User: A tyrosine on a helix of my target, a bacterial DUF3303 domain-containing protein, meets all three binding loops of a nanobody. How does the starting design sit around it?

Target: MQFMLTWTLHPETFEEALQYFSQLTPEDDREQLGESVTLVGRWNDLVSRTGVAILESDDVSAVNDFCLKWTNVCDMKITPVMNDEKVRALGKSRS

Starting nanobody: QVQLQESGGGLVQPGGSLRLSCAASGTESLSDFVGWYRQAPGKERELVASIVSTSRRVYAESVEGRFTISRDNVKNTLYLQMNSLKPEDTAMYYCRDLLSGSWGQGTQVTVSS

Modelled complex:
């Protein structure tokens, strides 16, 4: 199941959070997400202090647990989403 | 919320060693994103060392190989082992918990002959 994660970093901690993020590796990302959550892709808009990621997981609690670690430094939203394959399959089943 | 208290600073000769401690108290434990900063007179506060995951430690280039950051989750304490100290390491050292937003009050380290 895929989730779109969107966030806005709080201005007062933005520079510090950026410095911490700059020190992370993909291995660190995997450890922070845990075994049940996979990062499909992540993009940052540093000028607006925002970003978007696509996460894959069958465990909504694990997705939320990861996000809740960050709530002091950013505002976040989690939205269930479907890739093209699933959308097309759903569309075919409706006819 | 986490309250942080540093200790272990002092006056030491060049080449000496010190171990800084940061005890966390209150109702919450140290978060996953913790570190040590320092500020020398007339300079900006700089990151010295951080723990960014359960196994990853990151160091400023100026201290790599000489300083070791560690944590003891049972004692809820963050440590900085400082070896081969130089006069350039003279600064106020601060404990930081990024995700809780907490800073310690600082402990002074002075390296002079």

Model: Numbering each chain sequentially, that is target Tyr20, surrounded by binder Phe33 in CDR1, Ser50 and Val52 in CDR2, and Leu98 in CDR3. Binder Asp32, Arg56 and Arg96 form salt bridges with target Lys69, Asp28 and Glu16, respectively. All structures and binding effects here are computed estimates, untested by experiment. Each variant mutates the incumbent, the best nanobody so far.

User: Binder Phe33 touches target Tyr20, Gln32 and Trp70, while Arg56 pairs with Asp28. Is Phe33 to Tyr plus Arg56 to Ala tighter or looser?

Model: Looser, by prediction. No reliable bound structure emerges, so the added hydroxyl and the removed charge cannot be judged separately.

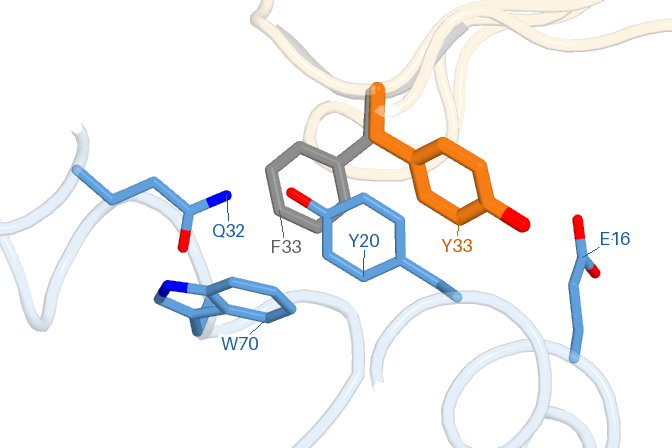
Phe33 to Tyr, old side chain gray and new orange, with target Glu16, Tyr20, Gln32 and Trp70 in blue. Throughout, dashed lines are the polar contacts of just the one model drawn; the discussion ignores those that don't recur across predictions.

User: Leu99 rests against target Lys69 and Trp70, its backbone hydrogen-bonded to Asn72. Is Leu99 to Val worth synthesizing?

Model: No, it is predicted to bind far worse, and its placement is uncertain. Valine, shorter and branched near the backbone, may not reach that surface.

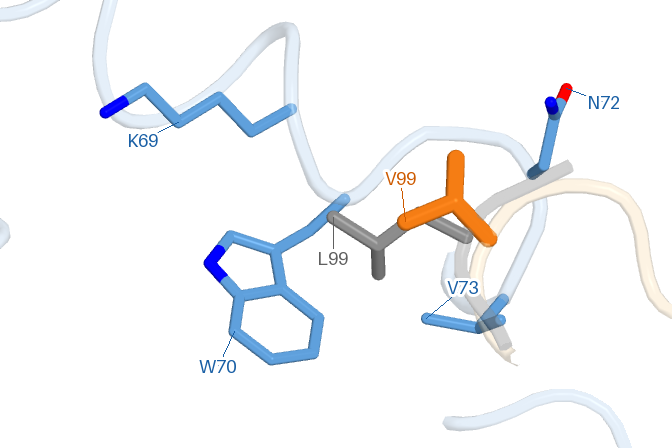
Leu99 to Val, beside target Lys69, Trp70, Asn72 and Val73.

User: Would Phe33 to Ala, removing the ring beside target Tyr20, Gln32 and Trp70, outcompete the incumbent?

Model: Plausibly not; they are modelled as evenly matched. Alanine touches only Tyr20, and CDR2 contacts rearrange around target Gln23. The ring appears dispensable, though the incumbent stays after a tie.

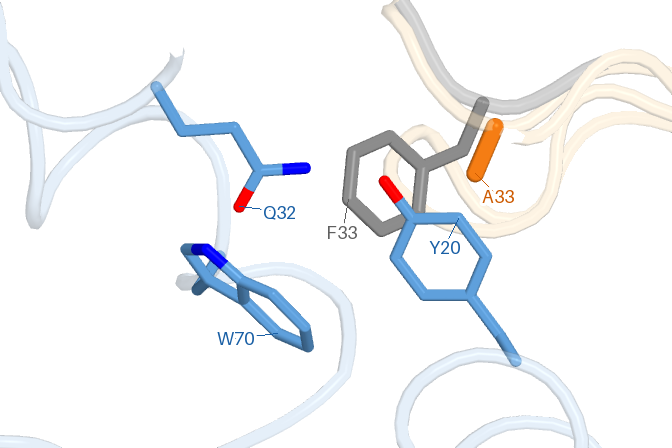
Phe33 to Ala, with target Tyr20, Gln32 and Trp70.

User: Gly101 in CDR3 has no lasting target contact. Is binding better after Gly101 to Leu?

Model: Better, yes, as computed. Leucine reaches target Asn72, probably burying loop surface that glycine cannot cover. This mutation is carried forward.

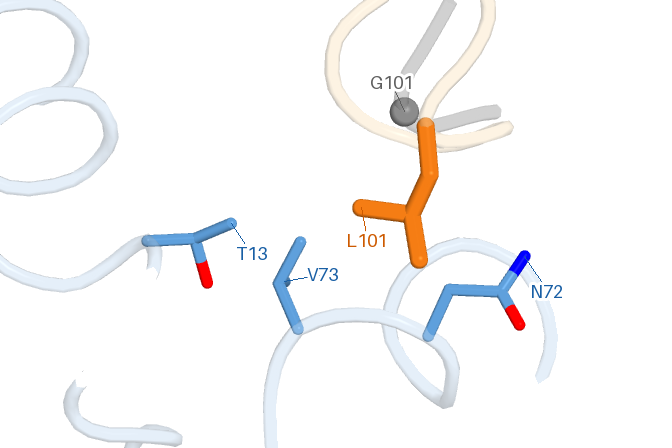
Gly101 to Leu, near target Thr13, Asn72 and Val73.

User: Leu99 lies against target Lys69 and Trp70, and Leu101 against Asn72. Does Leu99 to Arg with Leu101 to Phe tighten or loosen binding?

Model: Predicted binding is far looser, with no dependable pose. Arginine might be repelled by Lys69, or phenylalanine might crowd the loop.

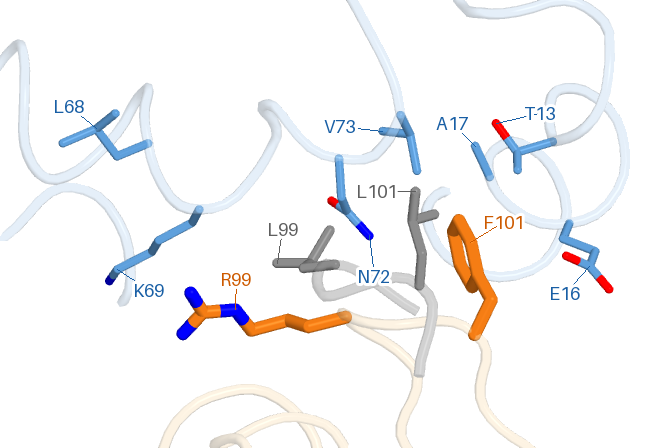
Leu99 to Arg and Leu101 to Phe, with target residues including Lys69 and Asn72.

User: Val58 in CDR2 touches target Gln23, and Leu98 now touches Glu16 and Val73. Is Val58 to His with Leu98 to Phe worth making?

Model: Likely yes; predicted binding improves, and both are kept. His58 still meets Gln23, while Phe98 spreads across target Thr13, Glu16, Ala17, Tyr20 and Val73. The broader ring may fill the space between helix and loop, although either mutation could contribute.

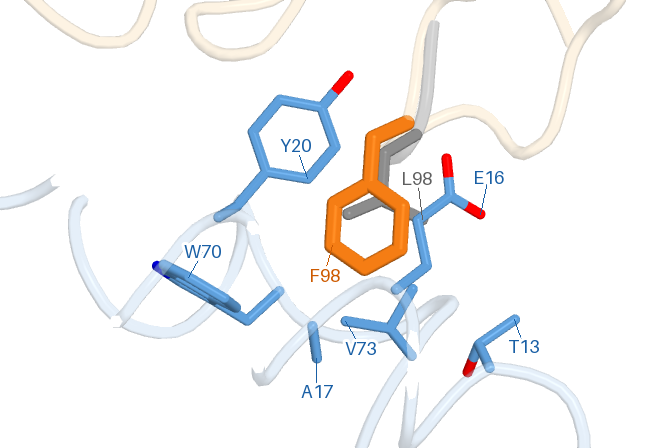
Leu98 to Phe, among target Thr13, Glu16, Ala17, Tyr20, Trp70 and Val73.

User: In CDR2, Thr54 hydrogen-bonds to target Glu31, and Arg56 engages Thr25 and Asp28. Would Thr54 to Arg with Arg56 to His outcompete the incumbent?

Model: Plausibly not; the prediction is a tie. Arg54 gains a salt bridge to Glu31, while His56 hydrogen-bonds to Asp28 but loses that salt bridge and Thr25. Gain and loss may cancel.

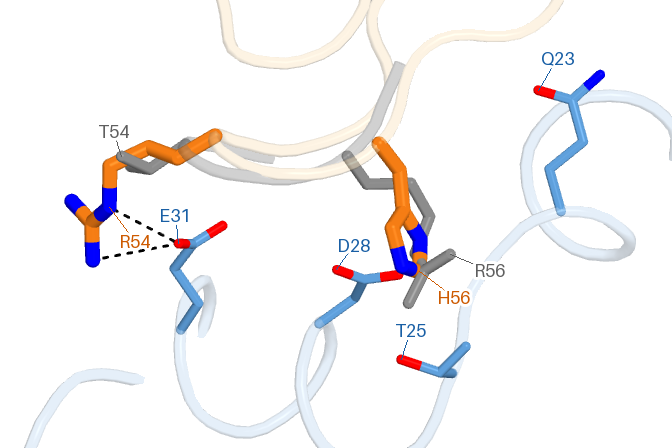
Thr54 to Arg and Arg56 to His, with target Gln23, Thr25, Asp28 and Glu31.

User: Ser53 in CDR2 hydrogen-bonds to target Asp28. Does Ser53 to Thr make a better binder?

Model: No, they are predicted to be on par. Threonine touches Asp28 without the hydrogen bond, suggesting that bond adds little.

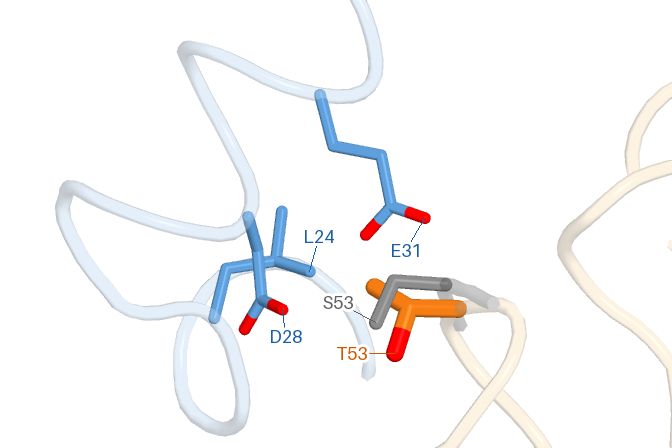
Ser53 to Thr, beside target Leu24, Asp28 and Glu31.

User: Phe33 still meets target Tyr20, Gln32 and Trp70, and Arg56 meets Thr25 and Asp28. Is binding better after Phe33 to Gln and Arg56 to Glu?

Model: No, it is computed to be far worse. Gln33 keeps only Tyr20, and Glu56 merely grazes Asp28. Repulsion between those carboxylates is plausible, though polar glutamine beside aromatic rings may also cost something.

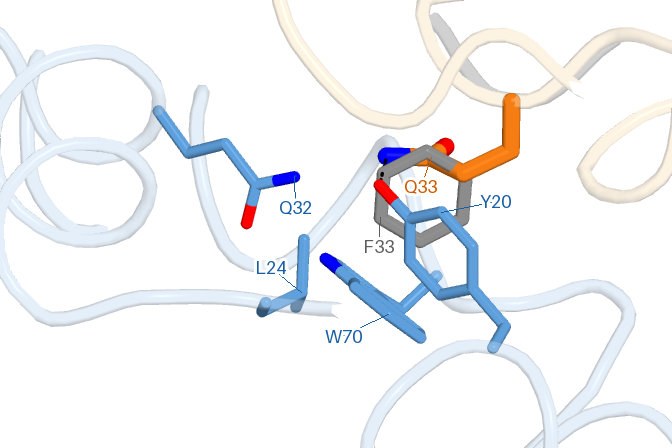
Phe33 to Gln, with target Tyr20, Leu24, Gln32 and Trp70.

User: Val52 nestles against target Tyr20 and Leu24, while Phe98 covers the patch around Ala17 and Val73. Is Val52 to Ile with Phe98 to His tighter or looser?

Model: Much looser, in the prediction, and the complex is too uncertain to read. Polar histidine may suit that largely nonpolar patch poorly, but this variant does not isolate it.

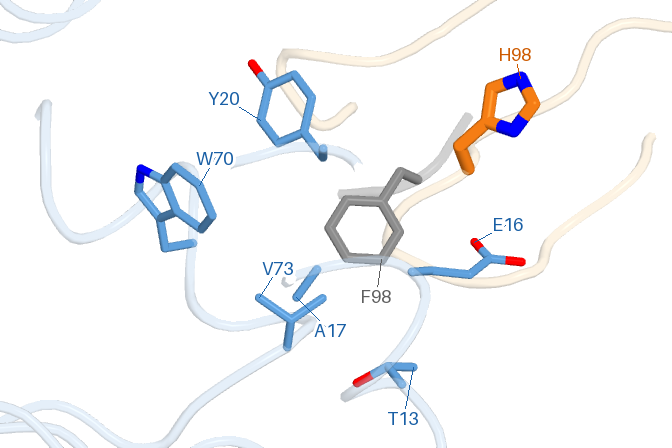
Phe98 to His, among target residues including Ala17, Tyr20 and Val73.

User: Phe33 leans on target Tyr20, Gln32 and Trp70, and Ser53 bonds to Asp28. Is Phe33 to Gly with Ser53 to Thr worth synthesizing?

Model: Probably not; modelled binding looks unchanged. The nanobody shifts, with Gly33 just brushing Tyr20 and Thr53 hydrogen-bonding to target Asp28 and Glu31. Binder Tyr37 and Ser50 lose hydrogen bonds, perhaps offsetting the new ones.

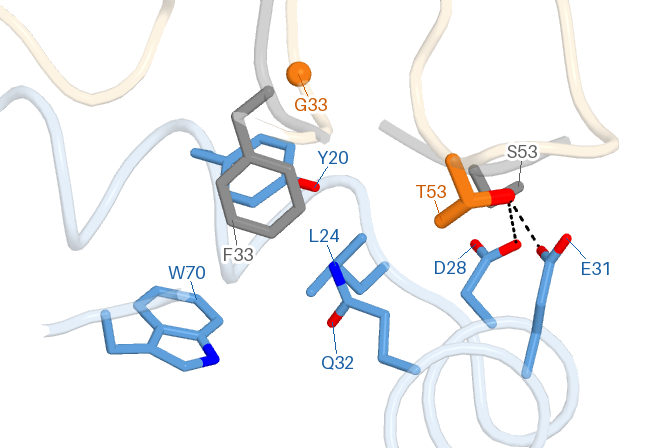
Phe33 to Gly and Ser53 to Thr, with target residues including Tyr20, Asp28 and Glu31.

User: Phe33 has those same contacts, and Leu99 sits on target Lys69 and Trp70. Would Phe33 to Ile with Leu99 to Phe outcompete the incumbent?

Model: Yes, it is expected to, and both mutations carry forward. Ile33 touches only target Tyr20, while Phe99 keeps leucine's partners and the backbone bond to Asn72. The ring may cover the tryptophan and lysine's carbon chain more fully, but the contacts alone do not explain the gain.

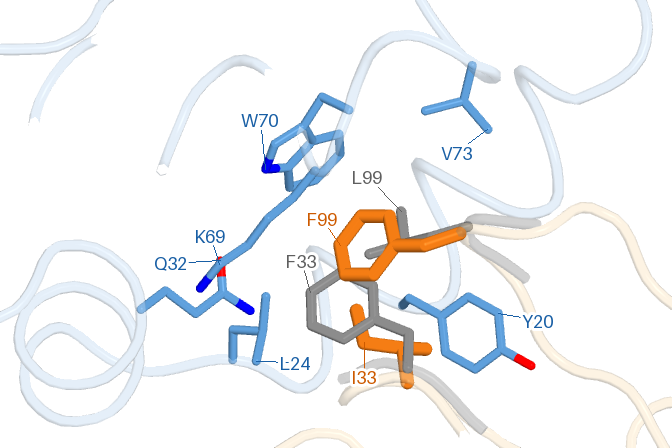
Phe33 to Ile and Leu99 to Phe, with target residues including Tyr20, Lys69 and Trp70.

User: Phe98 now contacts target Glu16, Ala17, Tyr20 and Val73. Is the Phe98 to Lys version a better binder?

Model: No, it is predicted to be far poorer, with no trustworthy placement. Despite nearby Glu16, this patch seems to prefer nonpolar bulk to a charge that must shed water.

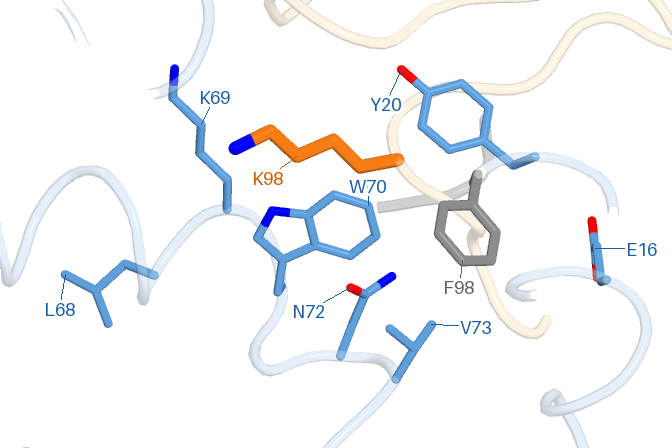
Phe98 to Lys, near target residues including Glu16, Tyr20 and Val73.

User: Arg56 and CDR3's Arg96 form salt bridges with target Asp28 and Glu16. Is binding better after Arg56 to His and Arg96 to Phe?

Model: No, far worse by prediction. His56 hydrogen-bonds to Asp28 and Phe96 lies against target Glu16 and Tyr20, but both salt bridges vanish, as does binder Tyr37's bond to Glu16. Since His56 appears in an earlier tie, leaving Glu16 without those polar partners is the likelier cause.

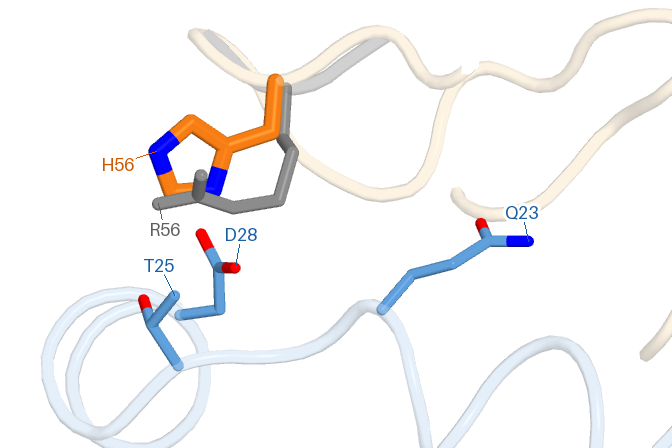
Arg56 to His, beside target Gln23, Thr25 and Asp28.

User: Ser29 in CDR1 makes no persistent target contact. Is Ser29 to Gly tighter or looser?

Model: Neither; computed affinity roughly matches the incumbent's. Glycine makes no stable contact either, so the position probably lies outside the interface.

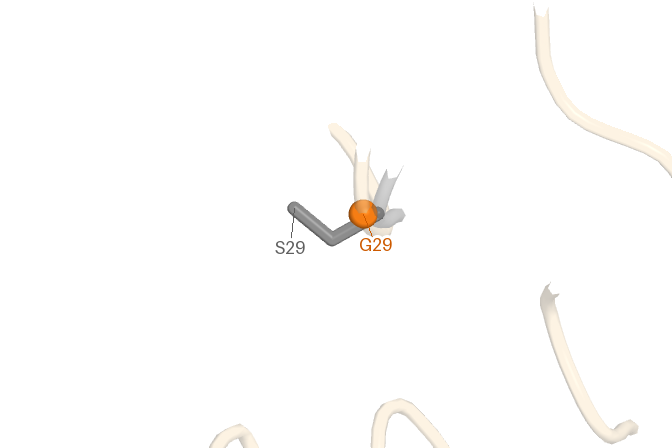
Ser29 to Gly, with no target residue close enough to draw.

User: Arg56 holds target Thr25 and Asp28, and Phe98 covers the patch beside Tyr20. Is Arg56 to Lys with Phe98 to Asn worth making?

Model: No, it is expected to bind far worse, and no clear binding mode emerges. Lysine preserves the charge, so suspicion falls on small, polar asparagine replacing the ring.

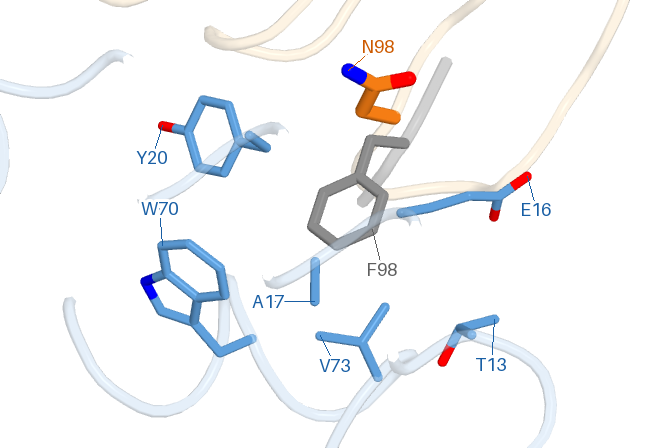
Phe98 to Asn, among target residues including Glu16, Ala17 and Tyr20.

User: Val52 touches target Tyr20, Gln23 and Leu24, while Ser100 in CDR3 skims Asn72. Would Val52 to Ile with Ser100 to Arg outcompete the incumbent?

Model: Plausibly not; they are modelled as even. Both keep their partners, with Arg100 still marginal. Isoleucine seems tolerated, which points toward His98 in the earlier loss involving Ile52.

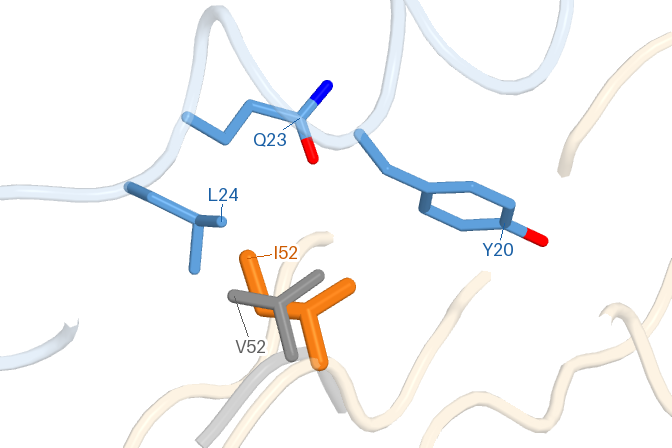
Val52 to Ile, against target Tyr20, Gln23 and Leu24.

User: Does Arg56 to Gly, removing the side chain bonded to target Thr25 and Asp28, give a better binder?

Model: No, predicted binding is on par, although glycine holds neither contact. That salt bridge may barely repay the cost of desolvating and immobilizing arginine.

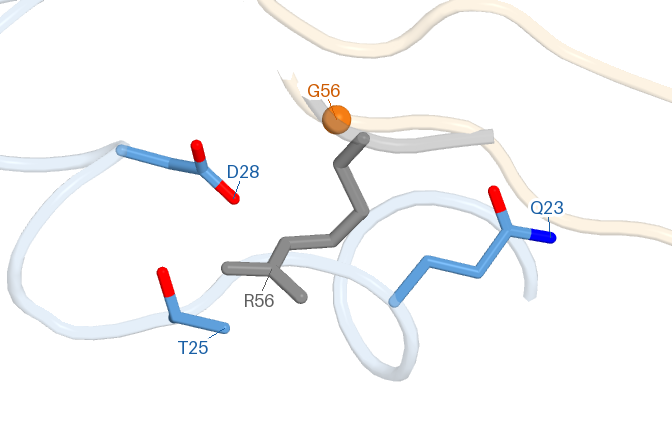
Arg56 to Gly, with target Gln23, Thr25 and Asp28.

User: Which design comes out best overall?

Model: The one carrying Phe33 to Ile, Val58 to His, Leu98 to Phe, Leu99 to Phe and Gly101 to Leu. It is predicted to bind far better than the start, with moderate confidence in its interface.

Final nanobody: QVQLQESGGGLVQPGGSLRLSCAASGTESLSDIVGWYRQAPGKERELVASIVSTSRRHYAESVEGRFTISRDNVKNTLYLQMNSLKPEDTAMYYCRDFFSLSWGQGTQVTVSS

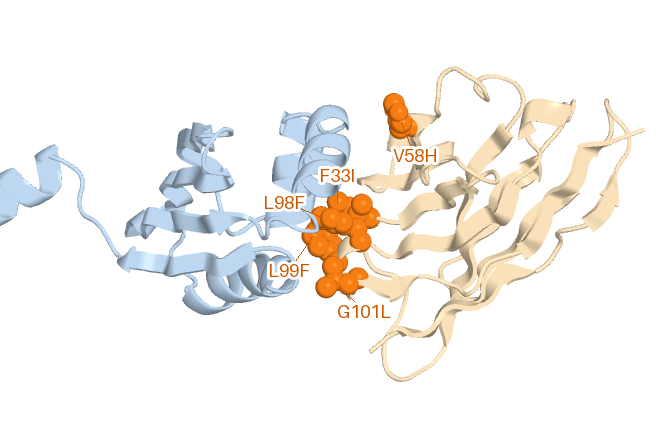
The final complex, target pale blue and binder pale orange, with side chains that differ from the start as orange spheres.

User: What does this target want from a binder?

Model: The predictions favor large nonpolar side chains in CDR3: Phe98 between target Ala17, Tyr20 and Val73, Phe99 against Lys69 and Trp70, and Leu101 on Asn72. Only Leu101's benefit is isolated, since each phenylalanine arrives with another mutation. They also favor keeping binder Arg96 and framework Tyr37 as polar partners for target Glu16.

Beside target Tyr20, binder position 33 accepts alanine, isoleucine or phenylalanine, and 52 accepts valine or isoleucine. Binder Arg56 looks dispensable despite its salt bridge.

The predictions disfavor polar or charged residues at binder position 98 and valine at 99. From paired mutations, they also argue more tentatively against arginine at 99, tyrosine or glutamine at 33, and an acid at 56 facing target Asp28.